# Reading a Designed Interface, One Replacement at a Time

Target, dihydrodipicolinate reductase from Rhodobacterales (possibly a single domain of it): MKLSGFLKALAVGITLTVPAMAQQVGRITSEEVFRAYALNRLWLADGGQVEIFADGRLRADWGGRILNAQWQWDAQRQMMCREGDFDGAARPYECQIISLTETGMSISRFEGRGPTFRFVEAVE
Starting binder, a 63-residue minibinder: MFDDYSDEELAEMVAEYLVENFPDVEFNFEDLVDYFGDNSDFARDFLEEYADDPEAAFDYFLA

Predicted structure:
Amino acid sequence: MKLSGFLKALAVGITLTVPAMAQQVGRITSEEVFRAYALNRLWLADGGQVEIFADGRLRADWGGRILNAQWQWDAQRQMMCREGDFDGAARPYECQIISLTETGMSISRFEGRGPTFRFVEAVE
Amino acid sequence: MFDDYSDEELAEMVAEYLVENFPDVEFNFEDLVDYFGDNSDFARDFLEEYADDPEAAFDYFLA
């Protein structure tokens, strides 16, 4: 057997990151899971949409008004945090709880103490 | 403009405003009071800048 066919480390790595994560419902507590499930998808809510990009950009459209932000993962808080501009007005740094739901994703603003918004992934 | 209110009073004023003006948004009143109590400068700025314009307040809080 060739060593390449025995790359158990790759199989273990794949096992840690693979489809079992896609079925996980509940709060996202790690950056790895956040990047696997929240990024590069178009998320739709009533009255708005959100896209979160791997390069650190976040864009939301709320009724034609645009949020342009930079996000980062805060491992100590286990939250996604963002800072930016909403329709020309500065938006201060704020951390949010991100959760996977059976139908998509939810975001709880203000460290989970603010409003909760629920999203489904757009289907093309 | 809100100089004679305590931090807790400001937090309750913001929380009451949000629940009254946005009844369809999912809030927890005690969580709102806790947040704005911990962030009273933000609560004061909110009341001074947005309390007279609910549409702008909704956009500010939601974004």
């Amino acid at each position: 057997m060739k060593l390449s066919g025995f790359l158990k480390a790759l199989a273990v790595g794949i096992t840690l990151t693979v489809p079992a994560m896609a079925q996980q419902v509940g709060r996202i507590t790690s950056e790895e899971v956040f990047r696997a499930y929240a990024l590069n998808r178009l998320w739709l809510a009533d009255g708005g949409q959100v896209e979160i990009f791997a390069d650190g950009r976040l864009r939301a459209d709320w009724g034609g008004r645009i949020l342009n932000a930079q996000w980062q993962w805060d491992a100590q808080r286990q939250m996604m945090c963002r800072e930016g501009d909403f329709d020309g007005a500065a938006r201060p740094y704020e951390c949010q709880i991100i959760s996977l739901t059976e139908t998509g994703m939810s975001i709880s603003r203000f460290e989970g103490r603010g409003p909760t918004f629920r999203f489904v992934e757009a289907v093309e | 403009m809100f100089d004679d209110y305590s931090d807790e009073e400001l937090a309750e004023m913001v929380a009451e405003y949000l629940v009254e003006n946005f009844p369809d948004v999912e809030f927890n009143f005690e969580d709102l009071v806790d947040y704005f109590g911990d962030n009273s400068d933000f609560a004061r700025d909110f009341l001074e800048e947005y309390a007279d314009d609910p549409e702008a307040a909704f956009d500010y809080f939601l974004a």

The target surface facing the binder is rich in arginine: Arg65, Arg82, Arg91, Arg109, Arg113 and Arg118. Among these positive charges lie greasy patches formed by Trp62, Leu67, Phe86, Phe110, Pro115 and Phe117. A binder can therefore use acidic side chains in some places and nonpolar ones in others.

The starting binder does both. Its Glu26, Asp38 and Asp59 form salt bridges with target Arg118, Arg113 and Arg65. Its tail, from Tyr60 to Ala63, lies along the target with backbone hydrogen bonds to Arg109 and Arg82.

Structures and binding outcomes here are all computed, not measured, so read each effect as a model's prediction. Each mutant is compared with the current lead, which at first is the starting binder.

## 1. Asp38→Phe with Ala63→Gly

Asp38 is in helix 2 and Ala63 is the last residue of the tail. Does the mutant carrying both replacements retain, exceed or fall short of the current lead's binding?

It is predicted to fall short, so the lead stays. In the lead, Asp38 pairs with target Arg113, while Ala63 packs against Phe86 and its backbone bonds to Arg82 and Arg109. The mutant's own contacts can't be modelled reliably. Phenylalanine has no charge to offer Arg113, which probably contributes, but the two replacements can't be separated.

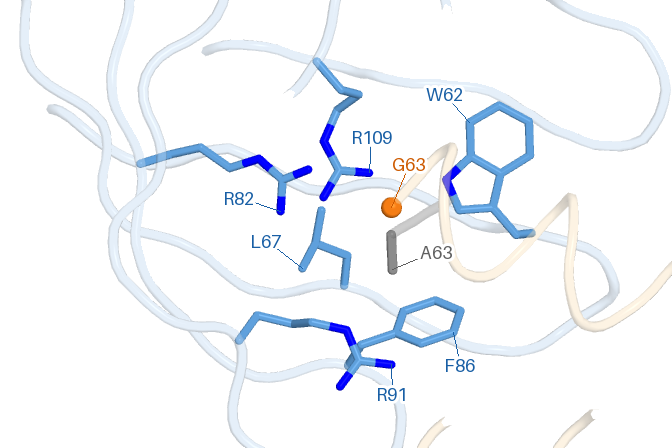
The binder's Ala63→Gly replacement, with the old side chain in gray, the new residue in orange and target residues including Trp62, Phe86 and Arg109 in blue. The close-ups each come from a single predicted structure, whose polar contacts are dashed; some don't hold up in repeat predictions, and the text doesn't count them.

## 2. Leu32→Phe

Leu32 is in helix 2, at the edge of the contact. If the binder carries phenylalanine here, does its binding get stronger?

No, the model expects it to weaken, and the lead is unchanged. Leu32 only grazes target Arg113 and Gly114, and no dependable placement emerges for Phe32. A likely reason is size: the bulkier ring may not fit where leucine does.

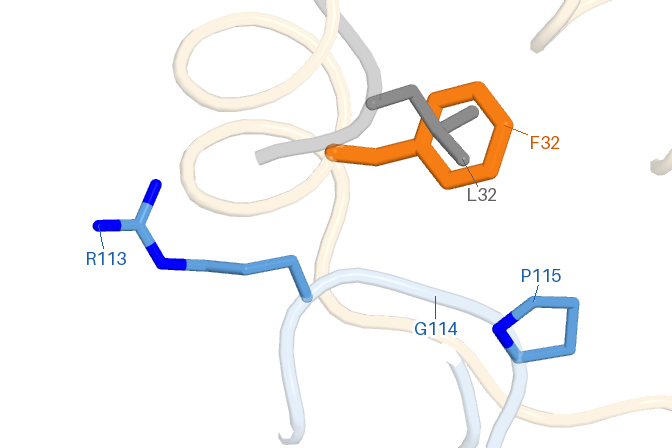
The binder's Leu32→Phe replacement, near target Arg113, Gly114 and Pro115.

## 3. Leu32→Glu with Leu62→Val

Position 32 comes up again, now with Leu62 from helix 4. Does this pair help or harm binding?

It harms it, by prediction, and the lead stays. Leu62 packs on target Phe117 and its backbone bonds to Arg109; Leu32 has only its light touch on Arg113 and Gly114. The mutant's contacts are too uncertain to read. Valine is smaller than leucine and may fill the space by Phe117 less well, though the share owed to Glu32 is unknown.

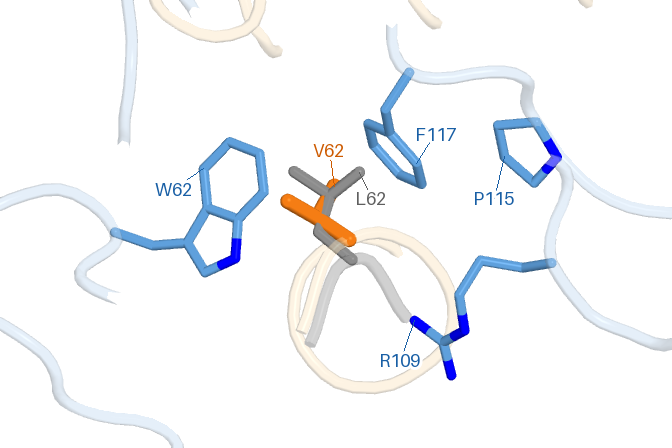
The binder's Leu62→Val replacement, near target Trp62, Arg109, Pro115 and Phe117.

## 4. Asp31→Ser

Asp31 sits in helix 2 against target Arg113. With serine there, is the complex more or less stable?

About equally stable, the model suggests, so the lead is kept as it is. Asp31 packs on Arg113, and so does Ser31. The replacement removes a negative charge beside a positive one at no visible cost, which suggests that the charge at this position matters little.

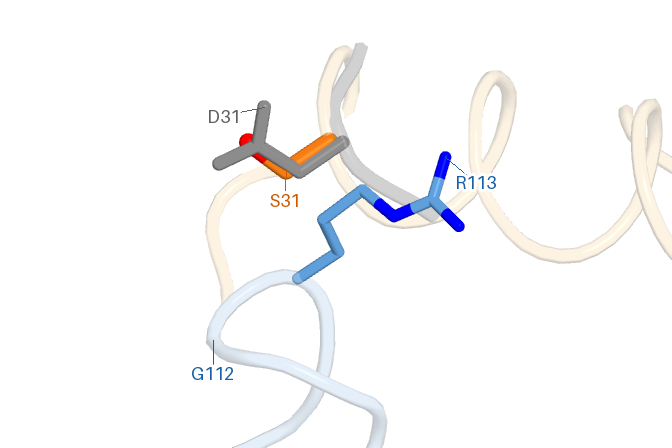
The binder's Asp31→Ser replacement, near target Gly112 and Arg113.

## 5. Phe61→Tyr

Phe61 lies in helix 4, within the tail. Is adding a hydroxyl group to its ring favourable or unfavourable for binding?

Unfavourable, according to the prediction, and the lead stays. Phe61 packs on target Phe110 and Pro115 while its backbone bonds to Arg109. How Tyr61 would sit isn't clear from the model. The added polarity probably suits this greasy neighbourhood poorly.

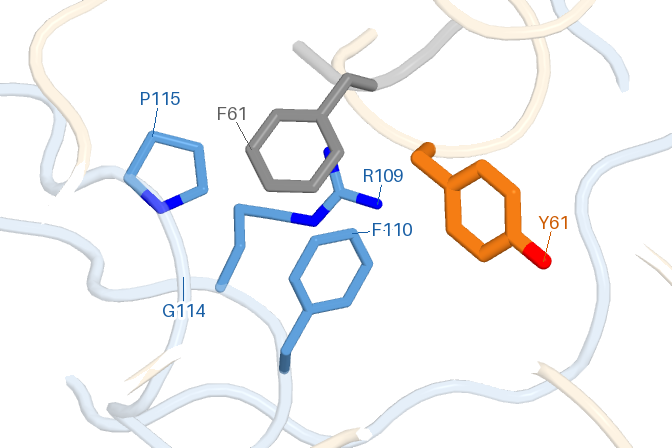
The binder's Phe61→Tyr replacement, near target Arg109, Phe110, Gly114 and Pro115.

## 6. Leu62→Ile

Leu62 returns, this time alone and with a replacement of equal size but different branching. How is binding affected?

Positively: the mutant is predicted to bind better and becomes the current lead. Ile62 keeps the backbone bond to target Arg109 and the packing on Phe117, and adds packing on Pro115. Next door, Ala63 now also packs on Trp62. The likely benefit is that isoleucine stays fully nonpolar while reaching more of the greasy surface.

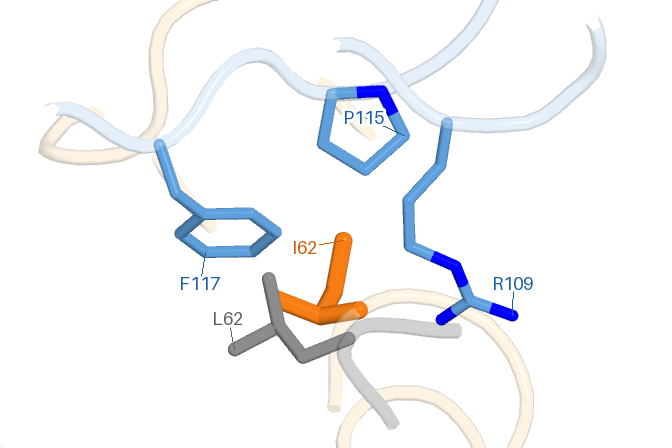
The binder's Leu62→Ile replacement, near target Arg109, Pro115 and Phe117.

## 7. Asp31→Glu with Asp34→Gln

Both residues are in helix 2, near target Arg113. Does this mutant retain, exceed or fall short of the lead's binding?

It falls far short in the prediction, and the lead with Ile62 remains. Asp31 packs on Arg113, and Asp34 just reaches it; neither new side chain can be placed with any certainty. Glutamine gives up a negative charge close to an arginine, a plausible part of the loss. Glu31 keeps its charge but is longer, and its effect can't be told apart.

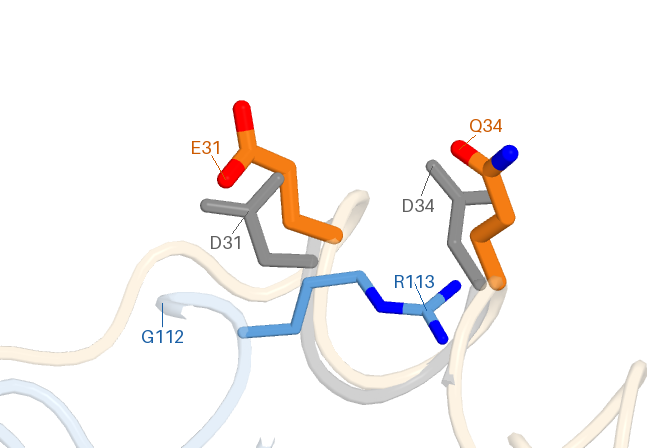
The binder's Asp31→Glu and Asp34→Gln replacements, with the mutant laid onto the earlier design's pose near target Gly112 and Arg113.

## 8. Ile62→Phe with Ala63→Leu

Two neighbours at the end of the tail both become larger. Would the binder's hold on the target get stronger?

No, it is expected to weaken, so the lead stands. Phe62 keeps all of Ile62's contacts: the backbone bond to target Arg109 and the packing on Pro115 and Phe117. Leu63 even adds Phe117 to Ala63's packing on Trp62 and Phe86. Elsewhere, though, Val25 loses Pro115 and Glu26 loses Thr116. The extra bulk may be disturbing that distant loop.

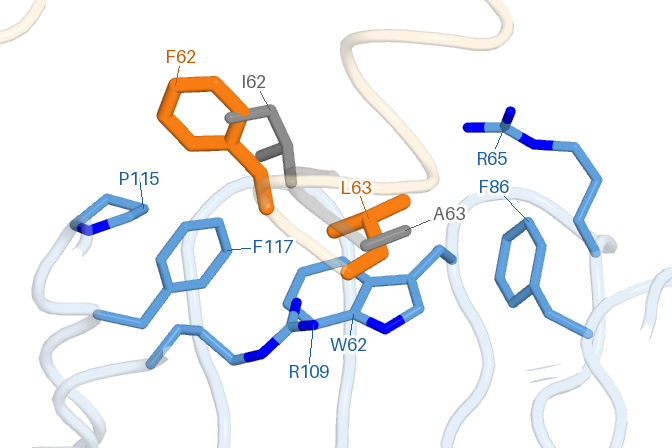
The binder's Ile62→Phe and Ala63→Leu replacements, near target Trp62, Phe86, Arg109 and Phe117.

## 9. Ile62→Met with Ala63→Asp

The same two tail positions now take a flexible side chain and an acidic one. Do these replacements help or harm?

They harm binding badly, the model predicts, and the lead is unchanged. It has Ile62 against target Pro115 and Phe117, and Ala63 against Trp62 and Phe86. No trustworthy arrangement appears for the mutant. Asp63 puts a charge where Ala63 meets aromatic rings, a probable handicap despite the arginines nearby, but Met62 may share the blame.

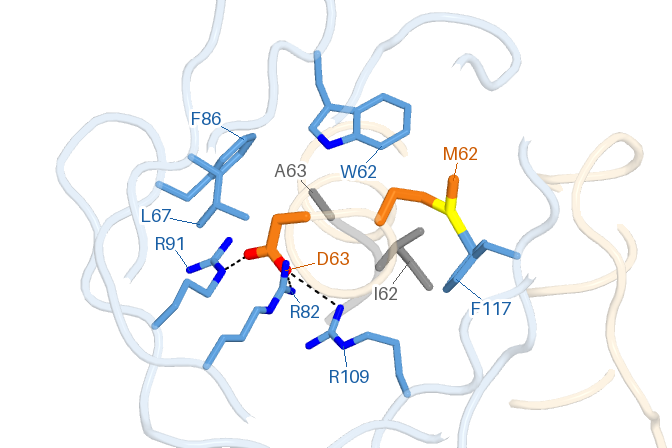
The binder's Ile62→Met and Ala63→Asp replacements, near target Trp62, Phe86, Arg91 and Phe117.

## 10. Tyr35→Ile with Ile62→Val

Tyr35 is in helix 2, and Ile62 is in the tail. Is the complex more or less stable with both replaced?

Less stable, by prediction, so both original residues stay in the lead. Tyr35 packs on target Phe110 and Arg113, whereas Ile35 meets Phe117 instead. Val62 keeps the backbone bond to Arg109 and the packing on Phe117, but trades Pro115 for Trp62. The whole binder shifts, bringing Asp31 close to target Asp46, a pairing of like charges that probably doesn't help.

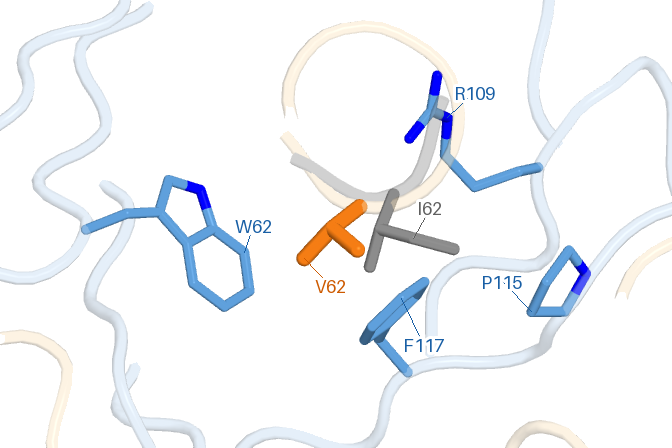
The binder's Ile62→Val replacement, near target Trp62, Arg109, Pro115 and Phe117.

## 11. Asn28→Leu with Phe61→Leu

Asn28 is in a loop with no steady target contact; Phe61 is in the tail. Is this pair favourable or unfavourable?

Favourable, and by a large predicted margin: this mutant becomes the current lead. Leu61 keeps the backbone bond to target Arg109 and the packing on Phe110, though it gives up Pro115. Helix 2 gains more, with Leu32 and Phe36 now packing on Phe110 and Tyr35 on Glu111. Glu26 loses Thr116, and Ala63 loses Trp62. Smaller Leu61 may let helix 2 share Phe110, but Leu28 still touches nothing steadily, and the credit can't be divided.

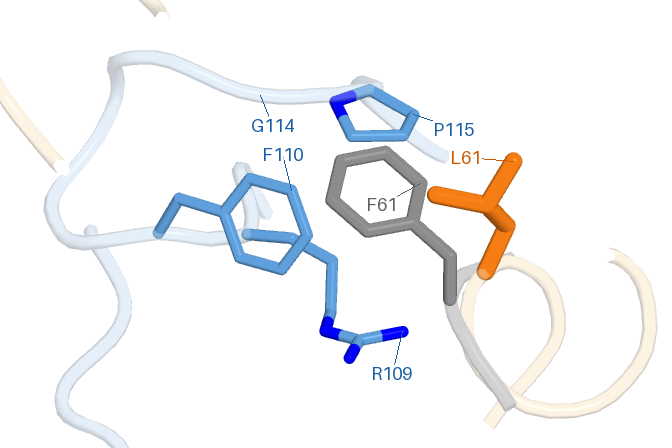
The binder's Phe61→Leu replacement, near target Arg109, Phe110, Gly114 and Pro115.

## 12. Leu18→Met with Ala63→Val

Leu18 is in helix 1, away from any steady target contact, and Ala63 ends the tail. How does this pair affect binding?

Very negatively, the model says, and the lead stays. In it, Ala63 packs on target Leu67 and Phe86, with backbone bonds to Arg82 and Arg91. The mutant's pose is too unsure to show what becomes of them. With both residues changed at once, the contacts don't explain the loss.

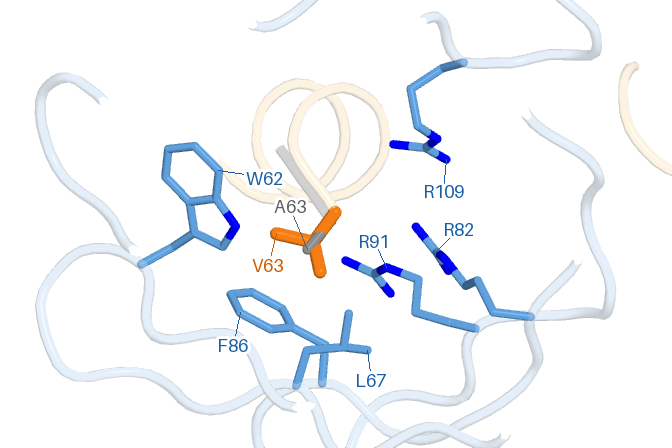
The binder's Ala63→Val replacement, made together with Leu18→Met, near target Leu67, Arg82, Phe86 and Arg91.

## 13. Ala63→Val

Here the tail replacement stands alone. Does the mutant retain, exceed or fall short of the lead's binding?

It falls short, in the model's estimate, and Ala63 stays. Val63 keeps its backbone bond to target Arg82 and its packing on Phe86, but loses the bond to Arg91 and the packing on Leu67. Tyr60 gains Pro92, evidently too little to compensate. The larger side chain probably fits less well at this spot.

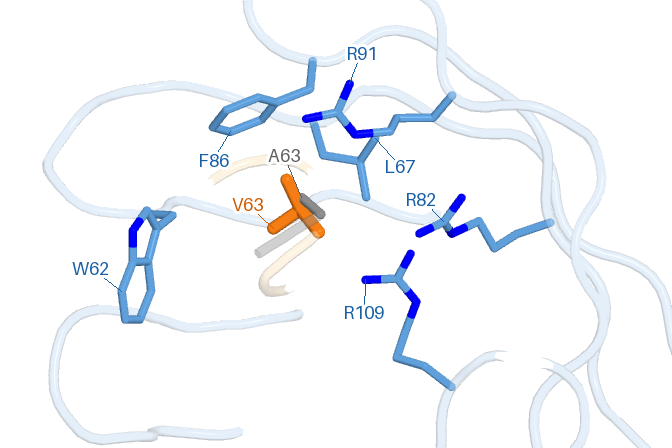
The binder's Ala63→Val replacement on its own, near target Leu67, Arg82, Phe86 and Arg91.

## 14. Asp59→Thr with Leu61→Lys

Both positions are in helix 4. If the binder carries these two replacements, does its binding get stronger?

No, it is predicted to weaken greatly, so the lead is kept. There, Asp59 forms a salt bridge with target Arg65, packs on Phe86 and bonds through its backbone to Arg91. Leu61 packs on Phe110. The mutant has no reliable pose, but its charges point one way: a negative one is lost and a positive one added on a surface full of arginines. That likely hurts, in unknown proportions.

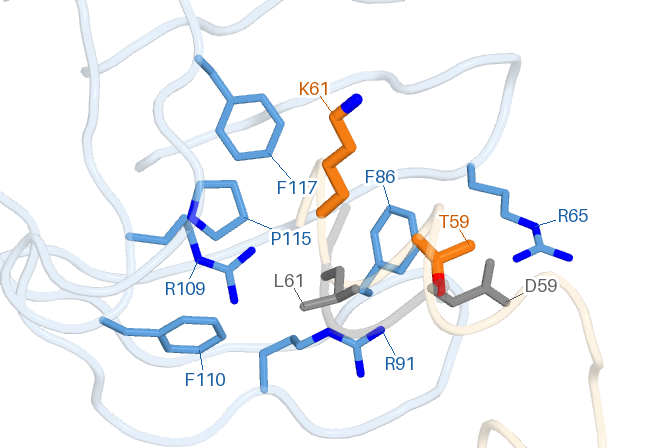
The binder's Asp59→Thr and Leu61→Lys replacements, near target Arg65, Phe86, Arg109 and Phe110.

## 15. Leu18→Met

Now the helix 1 replacement is alone. Does it help or harm?

It harms binding severely, by prediction, and Leu18 stays. Leu18 has no steady target contact, while Met18 packs on target Phe110. At the same time, Leu32 loses its own packing on Phe110. The newcomer may be displacing a better partner, though one exchanged contact hardly accounts for so large a drop.

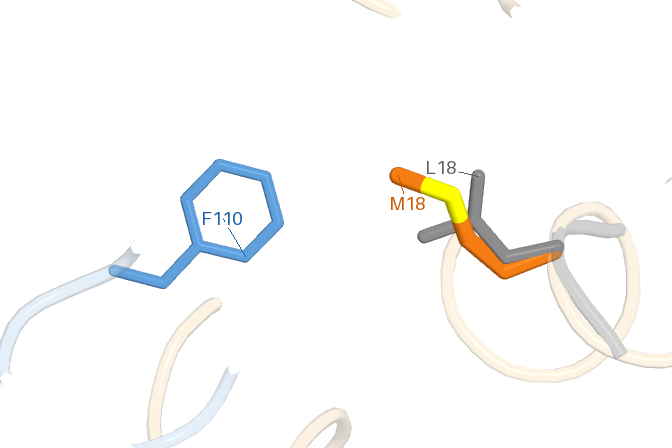
The binder's Leu18→Met replacement, near target Phe110.

## 16. Asp59→Thr with Ala63→Leu

Asp59 changes again, now alongside the tail's last residue. Is the complex more or less stable?

Far less stable, the model predicts, and the lead is unchanged. Thr59 packs on target Trp62 and Phe86 but loses the salt bridge with Arg65. Leu63 packs more widely, on Ala60, Trp62, Leu67 and Phe86, yet only its backbone bond to Arg82 survives, not the one to Arg91. The pose also shifts. Losing the charge pair is a likely cost, but Leu63 may add to it.

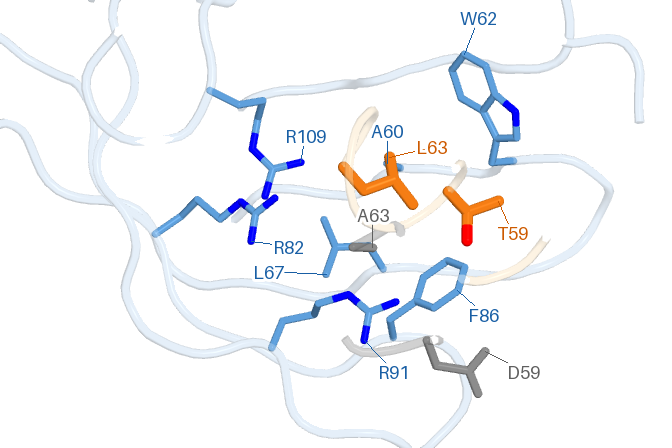
The binder's Asp59→Thr and Ala63→Leu replacements, near target Trp62, Leu67, Phe86 and Arg91.

## 17. Phe42→Glu

Phe42 is in helix 3, at the rim. Is an acidic side chain here favourable or unfavourable?

Neither; the prediction is about neutral, and the lead keeps Phe42. That residue has only a faint contact with target Tyr93, and Glu42 has equally faint ones with Pro92 and Phe110. With so little at stake on either side, a small effect is unsurprising.

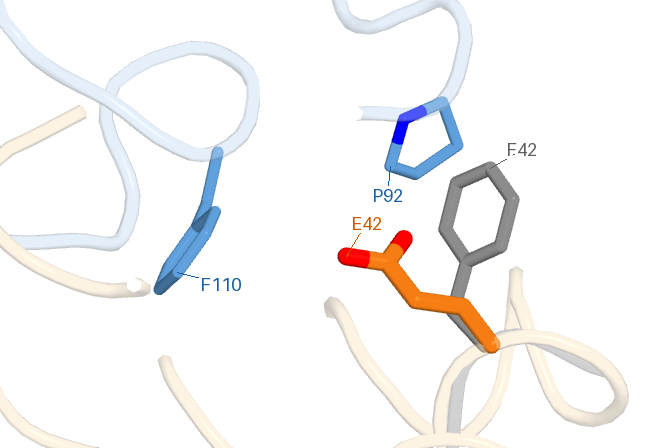
The binder's Phe42→Glu replacement, with the old binder laid onto the new pose near target Pro92 and Phe110.

## 18. Asp34→Tyr with Phe36→Trp

Both residues are in helix 2. How is binding affected when each takes a large aromatic side chain?

Very negatively, according to the model, so the lead stays. Asp34 packs on target Arg113 and bonds to it through its backbone, and Phe36 packs on Phe110. The mutant's contacts can't be determined. Losing a negative charge beside Arg113 and adding bulk beside Phe110 are both plausible causes, and nothing here separates them.

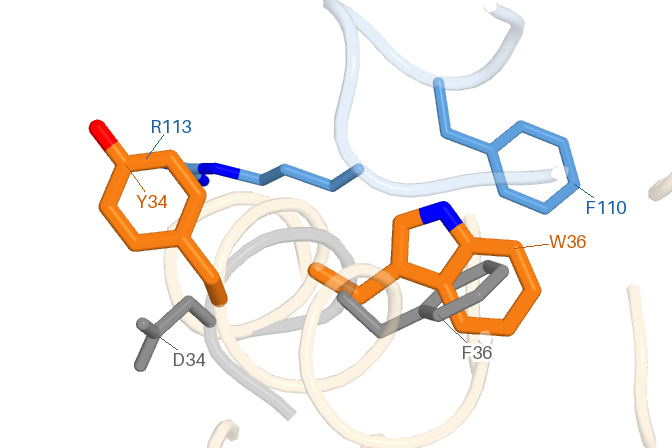
The binder's Asp34→Tyr and Phe36→Trp replacements, with the mutant laid onto the earlier design's pose near target Phe110 and Arg113.

## 19. Phe29→Tyr with Phe42→Tyr

Phe29, in helix 2, has no steady target contact; Phe42 is the rim residue of helix 3. Does this mutant retain, exceed or fall short of the lead's binding?

It exceeds it, the model predicts, and takes over as the current lead. Tyr42 packs on target Pro92, and its side chain hydrogen-bonds to the backbone of Tyr93, where Phe42 made only slight contact. Phe27 also gains packing on Gly114. Tyrosine's hydroxyl makes the new hydrogen bond possible, a likely source of the gain, though Tyr29, still without a steady contact, can't be ruled out.

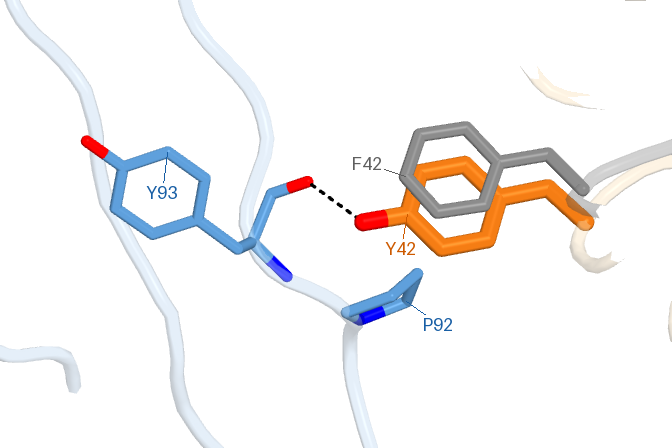
The binder's Phe42→Tyr replacement, near target Pro92 and Tyr93.

## The best design and what this target wants

The last lead is the best design overall, predicted to bind far better than the starting binder. It carries Leu28, Tyr29, Tyr42, Leu61 and Ile62.

Final binder: MFDDYSDEELAEMVAEYLVENFPDVEFLYEDLVDYFGDNSDYARDFLEEYADDPEAAFDYLIA

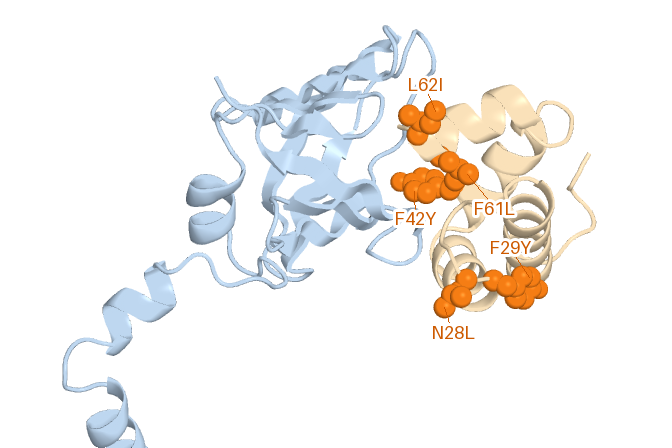
The whole final complex, with the target in pale blue, the binder in pale orange and the side chains that differ from the start shown as orange spheres.

The predictions favor a binder that answers this target's arginines with acids and its greasy patches with nonpolar side chains of the right size.

In the tail, they favor Asp59 for its salt bridge with target Arg65; both mutants lacking it fare far worse, though each carries a second replacement. Position 61 should be nonpolar: tyrosine alone does worse, and leucine belongs to a much better pair. Isoleucine is the best choice seen at 62, beating leucine directly. Position 63 should stay alanine, since valine alone costs binding and no other replacement there appears in a successful mutant.

In helix 2, Leu32, Tyr35 and Phe36 gather around target Phe110. Phenylalanine at 32 is predicted to hurt; the warnings about 35 and 36 come only from paired replacements. Asp34 beside Arg113 looks worth keeping, again on paired evidence, while Asp31 tolerates serine. At the rim, position 42 is forgiving, and tyrosine looks promising there.

What to avoid, then, is added bulk at the end of the tail, positive charge facing the arginines, and the assumption that a residue without target contacts is free to change: Leu18→Met alone is predicted to be very costly.